User: The target is an alpha/beta hydrolase family protein from Actinomycetes.

Target sequence: MATFVLIHGGGSTAWDWHRVSPLFESAGHHVVAVDLPIEDARSGLEEYVSVVTAAVGDRRDVIVVGHSLGGFTAPLVRDALQAEGLVYLAGMIPSPGEAFVDWWTNTGHHLEDVDADPAVTFFDDVPAALADGARSRGRDQKGEWMSSPWPGERHHPATTRAILATGDRFFPAPFMRRHISDRLGIEPIEIPGGHYAPLSQPNAVAAALLHFAGEITAQRDA

Starting binder: MRRFRRSGGKVTAEDLRELLAELLERAGPESRPPVKFTYIMIVSSDDPDEAYDKLLELLDEYS

Co-folded model of the target and the binder:
């Protein structure tokens, strides 16, 4: 049994995980997914980590998953909980001392080429009712932390994985393959779907994460 | 420096795109990516009037 700690992306909520969470639970795992205090401009990554760790409590055998912007929070949660694993899911991979505002230029992501319409960029592969559900729950992503140096430490490749969705229009697959290789030194796990694969491809997302949980268990027993 | 005023009618997609253009102009090249990211997050909501008000607040940060 593992505890999956699921960190939502920018402007979003824990609702993004509602199609994935039952798949972990039916496989005998526990899920913790909470709303980060993103609407408070004075809340930073430290406050985000505190909200998550309070919700996790004394649960053990933790795997942290960060979706999209949640990649800035998830590694910090991994360190605070001494988690057994970390997964970036269509996620931004930060670097120590780098600010979010500089991440775009430093990674070579061409945001100027991304369609500004979220129906295209985020939700083109998401069934309409689910896309409507996500959009109706959208929140202001604030935070002075975005201009501050990222406070995290080096990643741990042996216990870190990264998933890209091959149809992702916000973080296209060629960019994500390069980004994951450059910053983590690992090969990506590639799944179908777009940027909100947790909504459009819940079975593929869950299968990749359950496979990783099995790898961690096998390492412990070896 | 352009000044934006909300018209008396409902907010349109063109109104939001005009705000994006002004935001990107004021932010300058180094800030354009995080500003466009913030724009996309704000307009992800299905409420264009609320998005417009939030974007005006963001625009004031670049005055």
């Amino acid at each position: 049994m593992a505890t999956f700690v699921l960190i939502h992306g920018g402007g979003s909520t824990a609702w993004d995980w509602h199609r994935v969470s039952p798949l972990f639970e039916s496989a005998g795992h526990h899920v913790v997914a909470v709303d980060l205090p993103i609407e408070d401009a004075r809340s930073g990554l430290e406050e985000y980590v505190s909200v998550v760790t309070a919700a996790v409590g004394d649960r053990r055998d933790v795997i942290v998953v960060g979706h999209s912007l949640g990649g800035f929070t998830a590694p910090l949660v991994r360190d605070a909980l001494q988690a057994e694993g970390l997964v970036y899911l269509a996620g931004m991979i930060p670097s120590p001392g780098e600010a979010f505002v500089d991440w775009w230029t430093n990674t070579g992501h061409h945001l100027e080429d991304v369609d500004a319409d979220p129906a295209v960029t985020f939700f083109d592969d998401v069934p309409a009712a689910l896309a409507d559900g996500a959009r109706s729950r959208g929140r202001d992503q604030k935070g002075e932390w975005m201009s501050s140096p990222w406070p995290g430490e080096r990643h741990h490749p042996a216990t870190t994985r990264a998933i890209l969705a091959t149809g992702d229009r916000f973080f296209p697959a060629p960019f994500m393959r390069r980004h994951i290789s450059d910053r983590l030194g690992i090969e990506p796990i590639e799944i179908p779907g777009g940027h909100y694969a947790p909504l459009s491809q819940p079975n593929a997302v869950a299968a990749a994460l359950l496979h990783f949980a099995g790898e961690i268990t096998a390492q412990r027993d070896a | 420096m352009r000044r934006f005023r909300r018209s008396g009618g409902k907010v349109t997609a063109e109104d939001l795109r005009e705000l994006l253009a002004e935001l990107l102009e004021r932010a300058g090249p180094e800030s354009r990516p995080p500003v466009k990211f913030t724009y996309i997050m704000i307009v992800s909501s299905d409420d264009p009037d609320e998005a417009y008000d939030k974007l005006l607040e963001l625009l004031d940060e670049y005055s």

Advisor: All structures and binding effects here are model predictions, not experimental findings.

User: What would you expect if the binder carried E30D, M41E and S44D?

Advisor: Expect much weaker binding. In the starting design, our first reference, M41 rests against target G10 and F122, S44 meets target P118 and R135, and E30 only grazes target V101. The variant has no reliable pose. Acids may suit the largely nonpolar patch poorly, but no single mutation can be blamed.

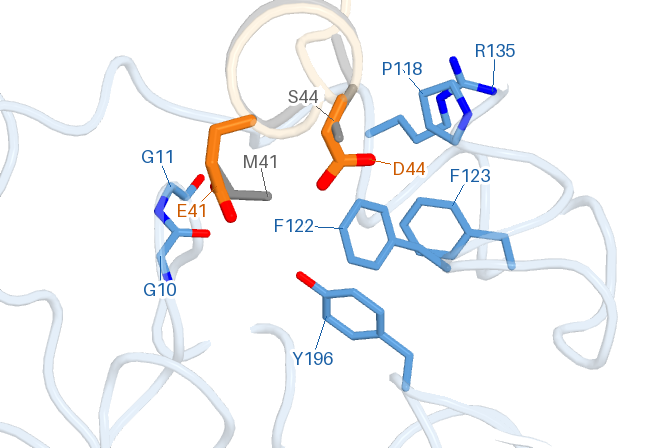
S44D and M41E near target G10, P118, F122 and R135, with old side chains gray, new ones orange and target residues blue. These views use one predicted model apiece and draw its polar contacts as dashes; the discussion ignores those that don't recur across predictions.

User: What's the effect of I40L on binding?

Advisor: Positive, as predicted. Leucine keeps isoleucine's contacts with target A116 and F122 and adds F170, although binder K36 slips off A116. Branching farther from the backbone probably fits this hydrophobic patch better. This variant becomes the reference.

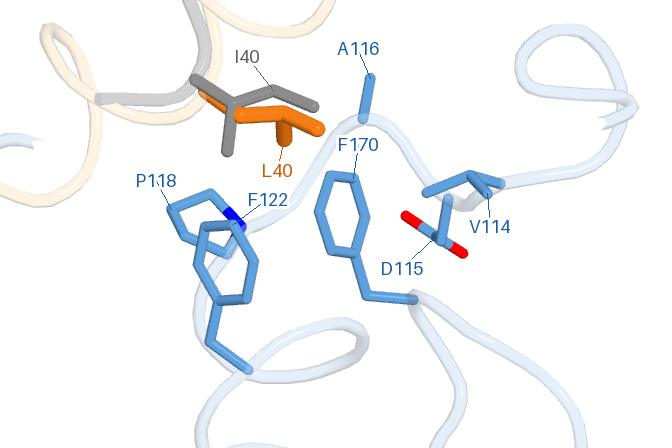
I40L with target A116, F122 and F170.

User: Does F37E improve binding, or is it a liability?

Advisor: It's a large predicted liability. F37, on the binder's second helix, nestles among target L69, F100, W104 and F170. With glutamate, no convincing pose emerges, probably because a charge replaces a ring in oily surroundings.

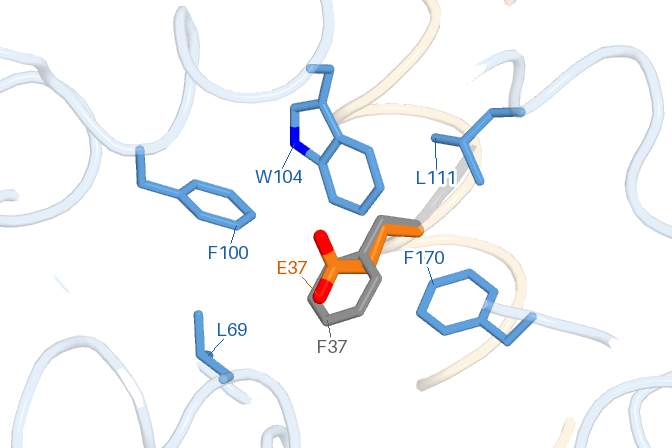
F37E with target L69, F100, W104 and F170.

User: What happens to binding when the binder carries D46A?

Advisor: Predicted binding stays about level. D46, in a loop, touches target S136 and forms a salt bridge with R135. Alanine has no lasting contact, so that bridge appears dispensable. The reference keeps D46.

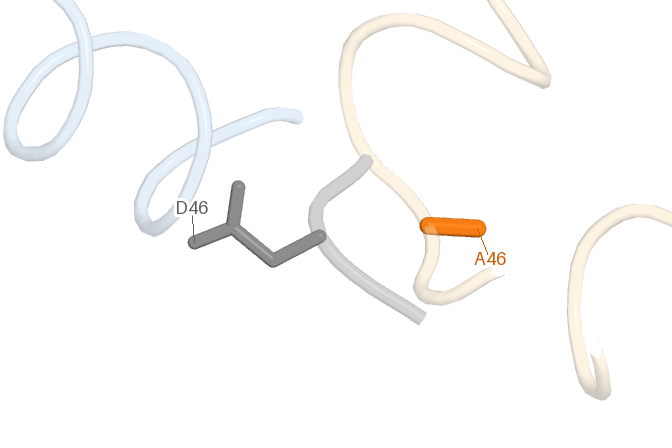
D46A, with the old binder laid onto the new pose and no target residue close enough to draw.

User: Is the M41Y variant worse at binding than the reference?

Advisor: Yes, it is predicted to be far worse. M41 lies against target G10 and Q141, whereas the tyrosine variant finds no dependable pose. A rigid ring may be too bulky so near the target's backbone.

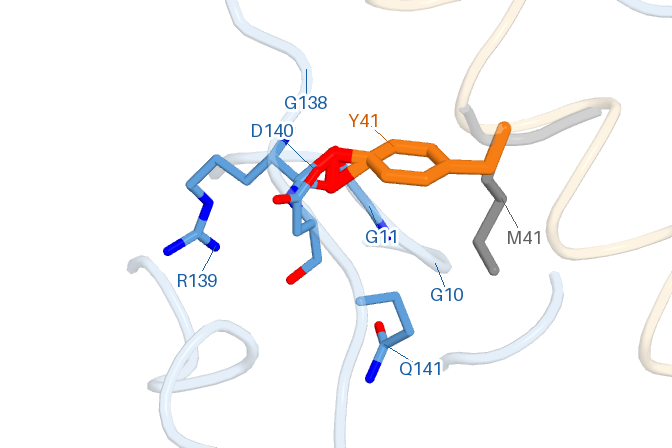
M41Y with target G10, G11 and Q141.

User: Briefly: F37M, V43R and D46N together, and binding?

Advisor: They impair it in the model. M37 retains target W104 and F170 but loses L69 and F100. R43 gains a salt bridge to target D117, while N46 gives up the one to R135, and binder positions 43 and 44 lose their backbone hydrogen bonds to R135. Thinner packing at 37 may contribute, though the mutations aren't separated.

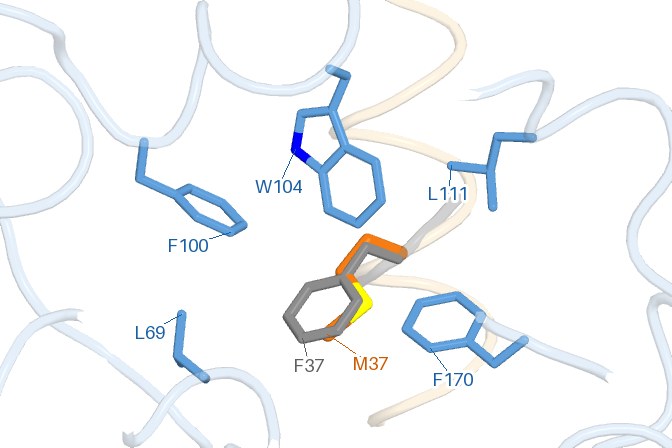
F37M with target L69, F100, W104 and F170.

User: What would you expect from P34W?

Advisor: Expect weaker binding. P34 sits against target V101 and W104. Tryptophan trades W104 for F100, binder F37 loses target L69, and binder K54 loses its salt bridge to target D140. The large ring seems to shift the binder's seating.

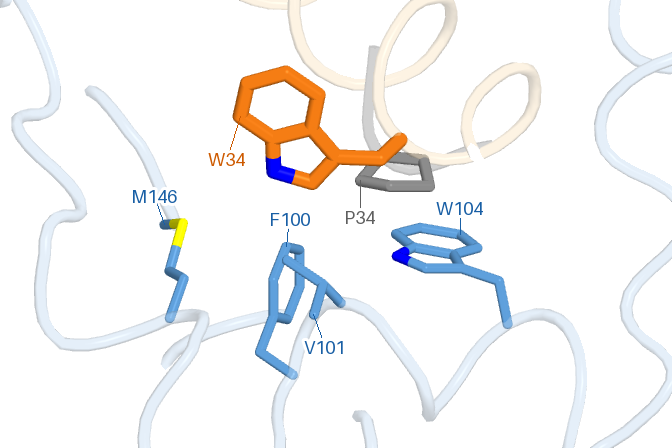
P34W with target F100, V101 and W104.

User: What's the effect of M41L?

Advisor: Positive, the model suggests. Leucine preserves methionine's contacts with target G10 and Q141 and also reaches F122, while binder L40 picks up target P118. A compact, branched hydrophobe apparently fills this space better. The reference now carries I40L and M41L.

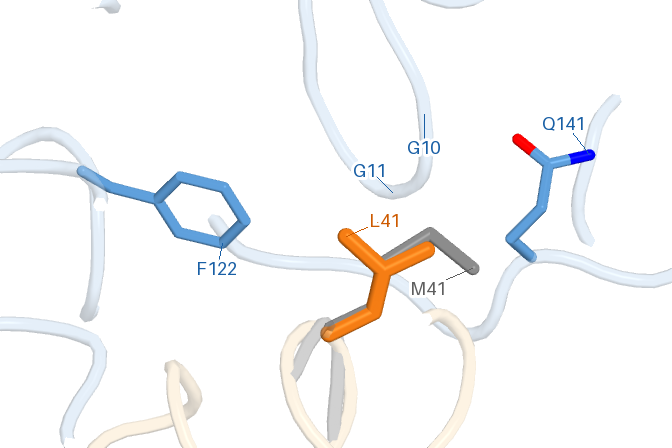
M41L with target G10, F122 and Q141.

User: Do P33I, L40Q and L41F together improve binding, or are they a liability?

Advisor: They're a severe predicted liability. In the reference, P33 leans on target W104 and L111, and the two leucines flank target F122. The variant yields no trustworthy pose. Polarity at 40 and a ring at 41 are plausible causes, but neither is isolated.

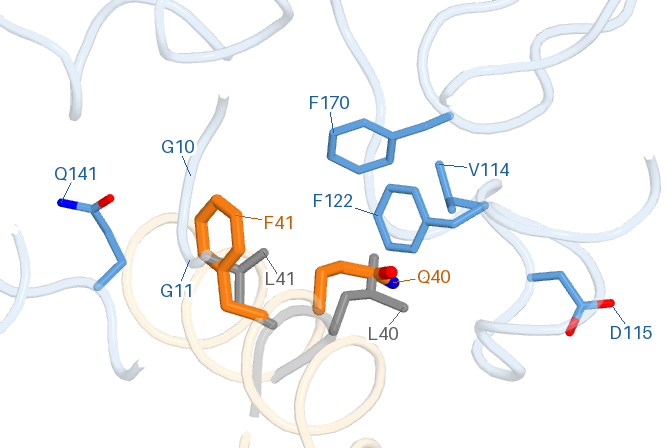
L40Q and L41F with target G10, F122, Q141 and F170.

User: What happens to binding with P34F?

Advisor: Predicted binding deteriorates. Like tryptophan, phenylalanine keeps target V101 but swaps W104 for F100, and here binder L41 loses target F122. Both results suggest that compact proline fits better than an aromatic ring.

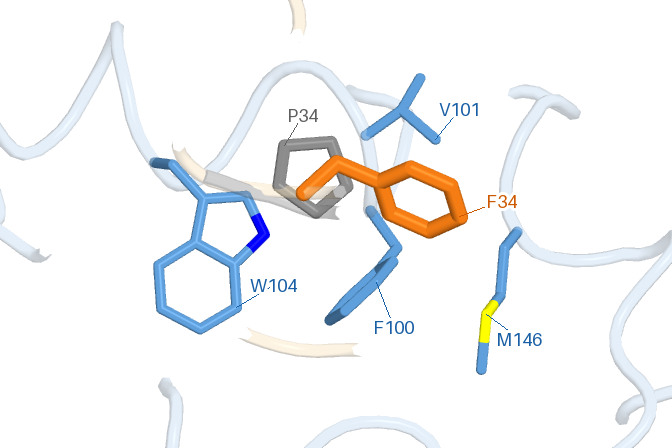
P34F with target F100, V101 and W104.

User: Is the L40Y variant a worse binder than the reference?

Advisor: Yes, far worse by prediction. Tyrosine keeps target A116 and F122, leaves P118, and hydrogen-bonds to the backbone of V114 and D115. Meanwhile, binder P33 loses target L111, and P34 loses target V101 and W104. Accommodating the ring may pull that end of the helix away.

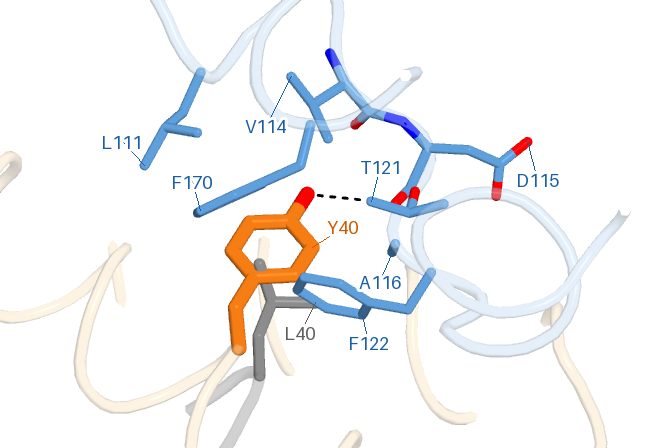
L40Y with target V114, D115, A116 and F122.

User: Briefly: E30G, K36Q and D46E, and binding?

Advisor: They sharply impair predicted binding. K36 hydrogen-bonds to the backbone of target L111 and V114, but glutamine holds only L111. E46 brings a like charge near target D140, and G30 drops a faint contact with target T105. The lost bond and the repulsion could both matter.

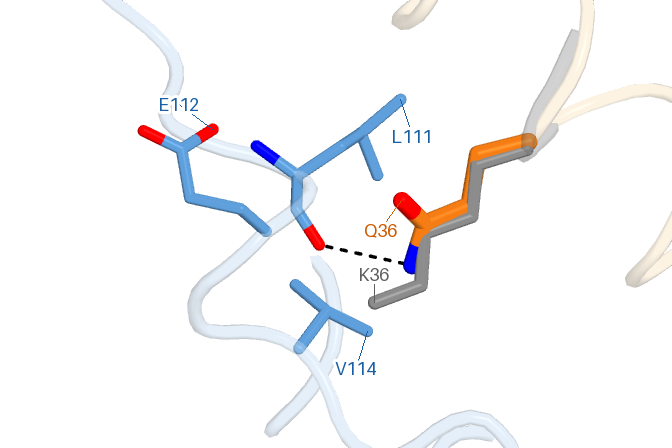
K36Q with target L111, E112 and V114.

User: What would you expect from K36Y, S44E and S45W?

Advisor: Expect much weaker binding. Y36 bonds to the backbone of target V114 and A116 instead of L111 and V114. E44 adds target F123 and A119, and W45 spreads over target G11, F123 and R135, which serine at most brushes. Binder L41 loses target Q141, and V43 its bond to target R135. With so many gains, the contacts don't readily explain the drop.

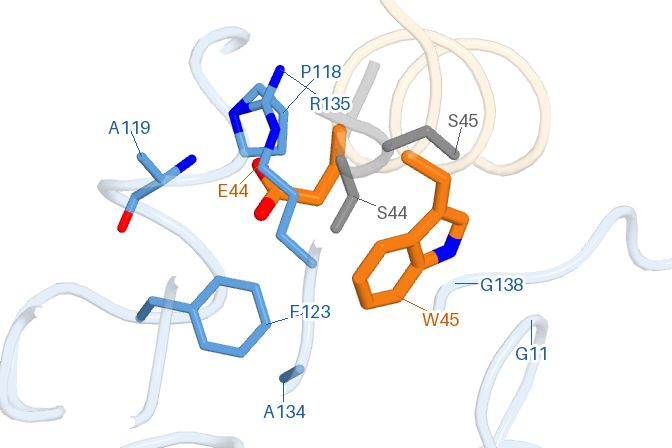
S45W and S44E with target G11, P118, F123 and R135.

User: What's the effect of F37Y, S44M and D46F?

Advisor: Positive, in the prediction. Y37 keeps target F100, W104 and F170, exchanging L69 for M92. M44 retains serine's contacts with target P118 and R135 and adds F122 and F123. F46 lies against target R139 and D140, where aspartate has no stable partner. Broader packing may explain the gain, but the credit can't be divided. All three enter the reference.

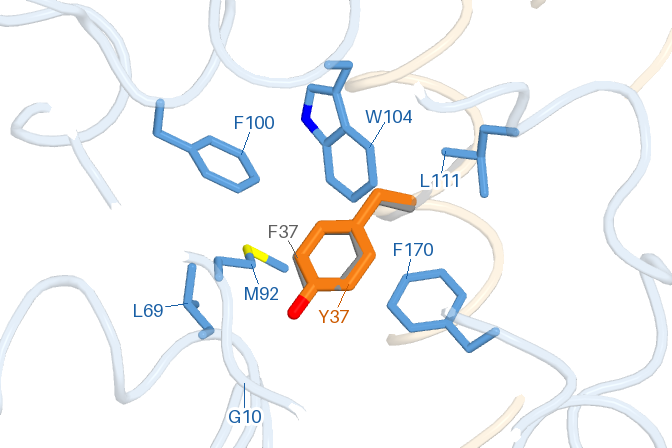
F37Y with target M92, F100, W104 and F170.

User: Does P33D improve binding, or is it a liability?

Advisor: Neither; it's predicted to be about neutral. Aspartate keeps proline's contacts with target W104 and L111 and adds hydrogen bonds to H110 and the L111 backbone. Binder L41 loses target F122, perhaps offsetting them. P33 stays.

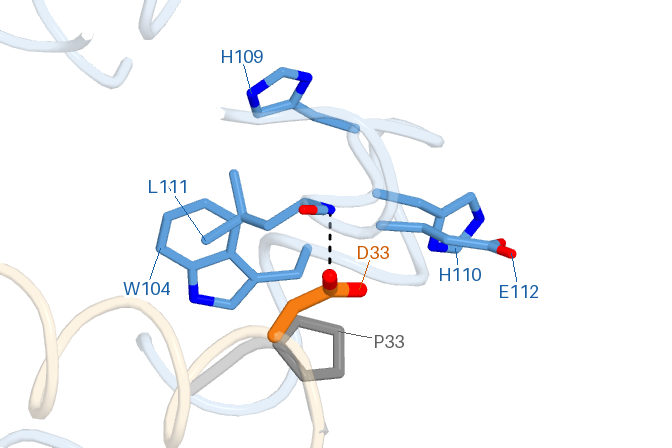
P33D with target W104, H110 and L111.

User: Which design is best overall?

Advisor: The one carrying F37Y, I40L, M41L, S44M and D46F, predicted to bind far better than the start.

Final sequence: MRRFRRSGGKVTAEDLRELLAELLERAGPESRPPVKYTYLLIVMSFDPDEAYDKLLELLDEYS

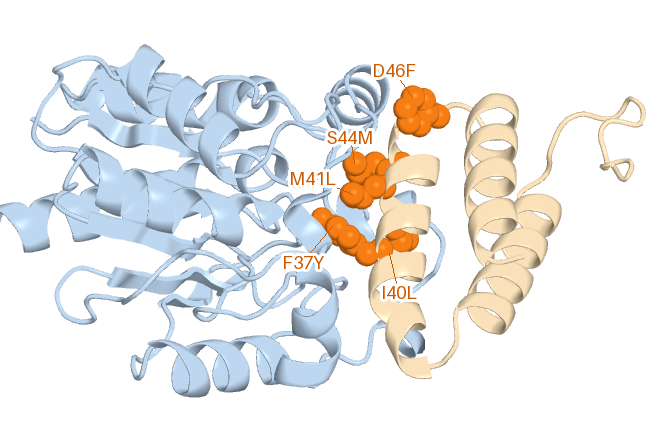
The final complex, with the target pale blue, the binder pale orange and side chains that differ from the start as orange spheres.

User: What does this target want from a binder?

Advisor: The predictions favor a mostly hydrophobic face on the second helix: an aromatic at 37 against target F100, W104 and F170, leucines at 40 and 41 around target F122, and proline at 34 beside target V101 and W104. Methionine at 44 and phenylalanine at 46 are favored as a set with Y37.

The best design also keeps K36's hydrogen bonds to the target's L111 and V114 backbone, backbone bonds from 43 and 44 to target R135, and K54's salt bridge to target D140. Position 33 tolerates aspartate, and 46 needs no acid.

The predictions argue against glutamate at 37, aromatic rings at 34, and tyrosine at 40 or 41. Extra contacts appear to help only when the rest of the helix stays seated.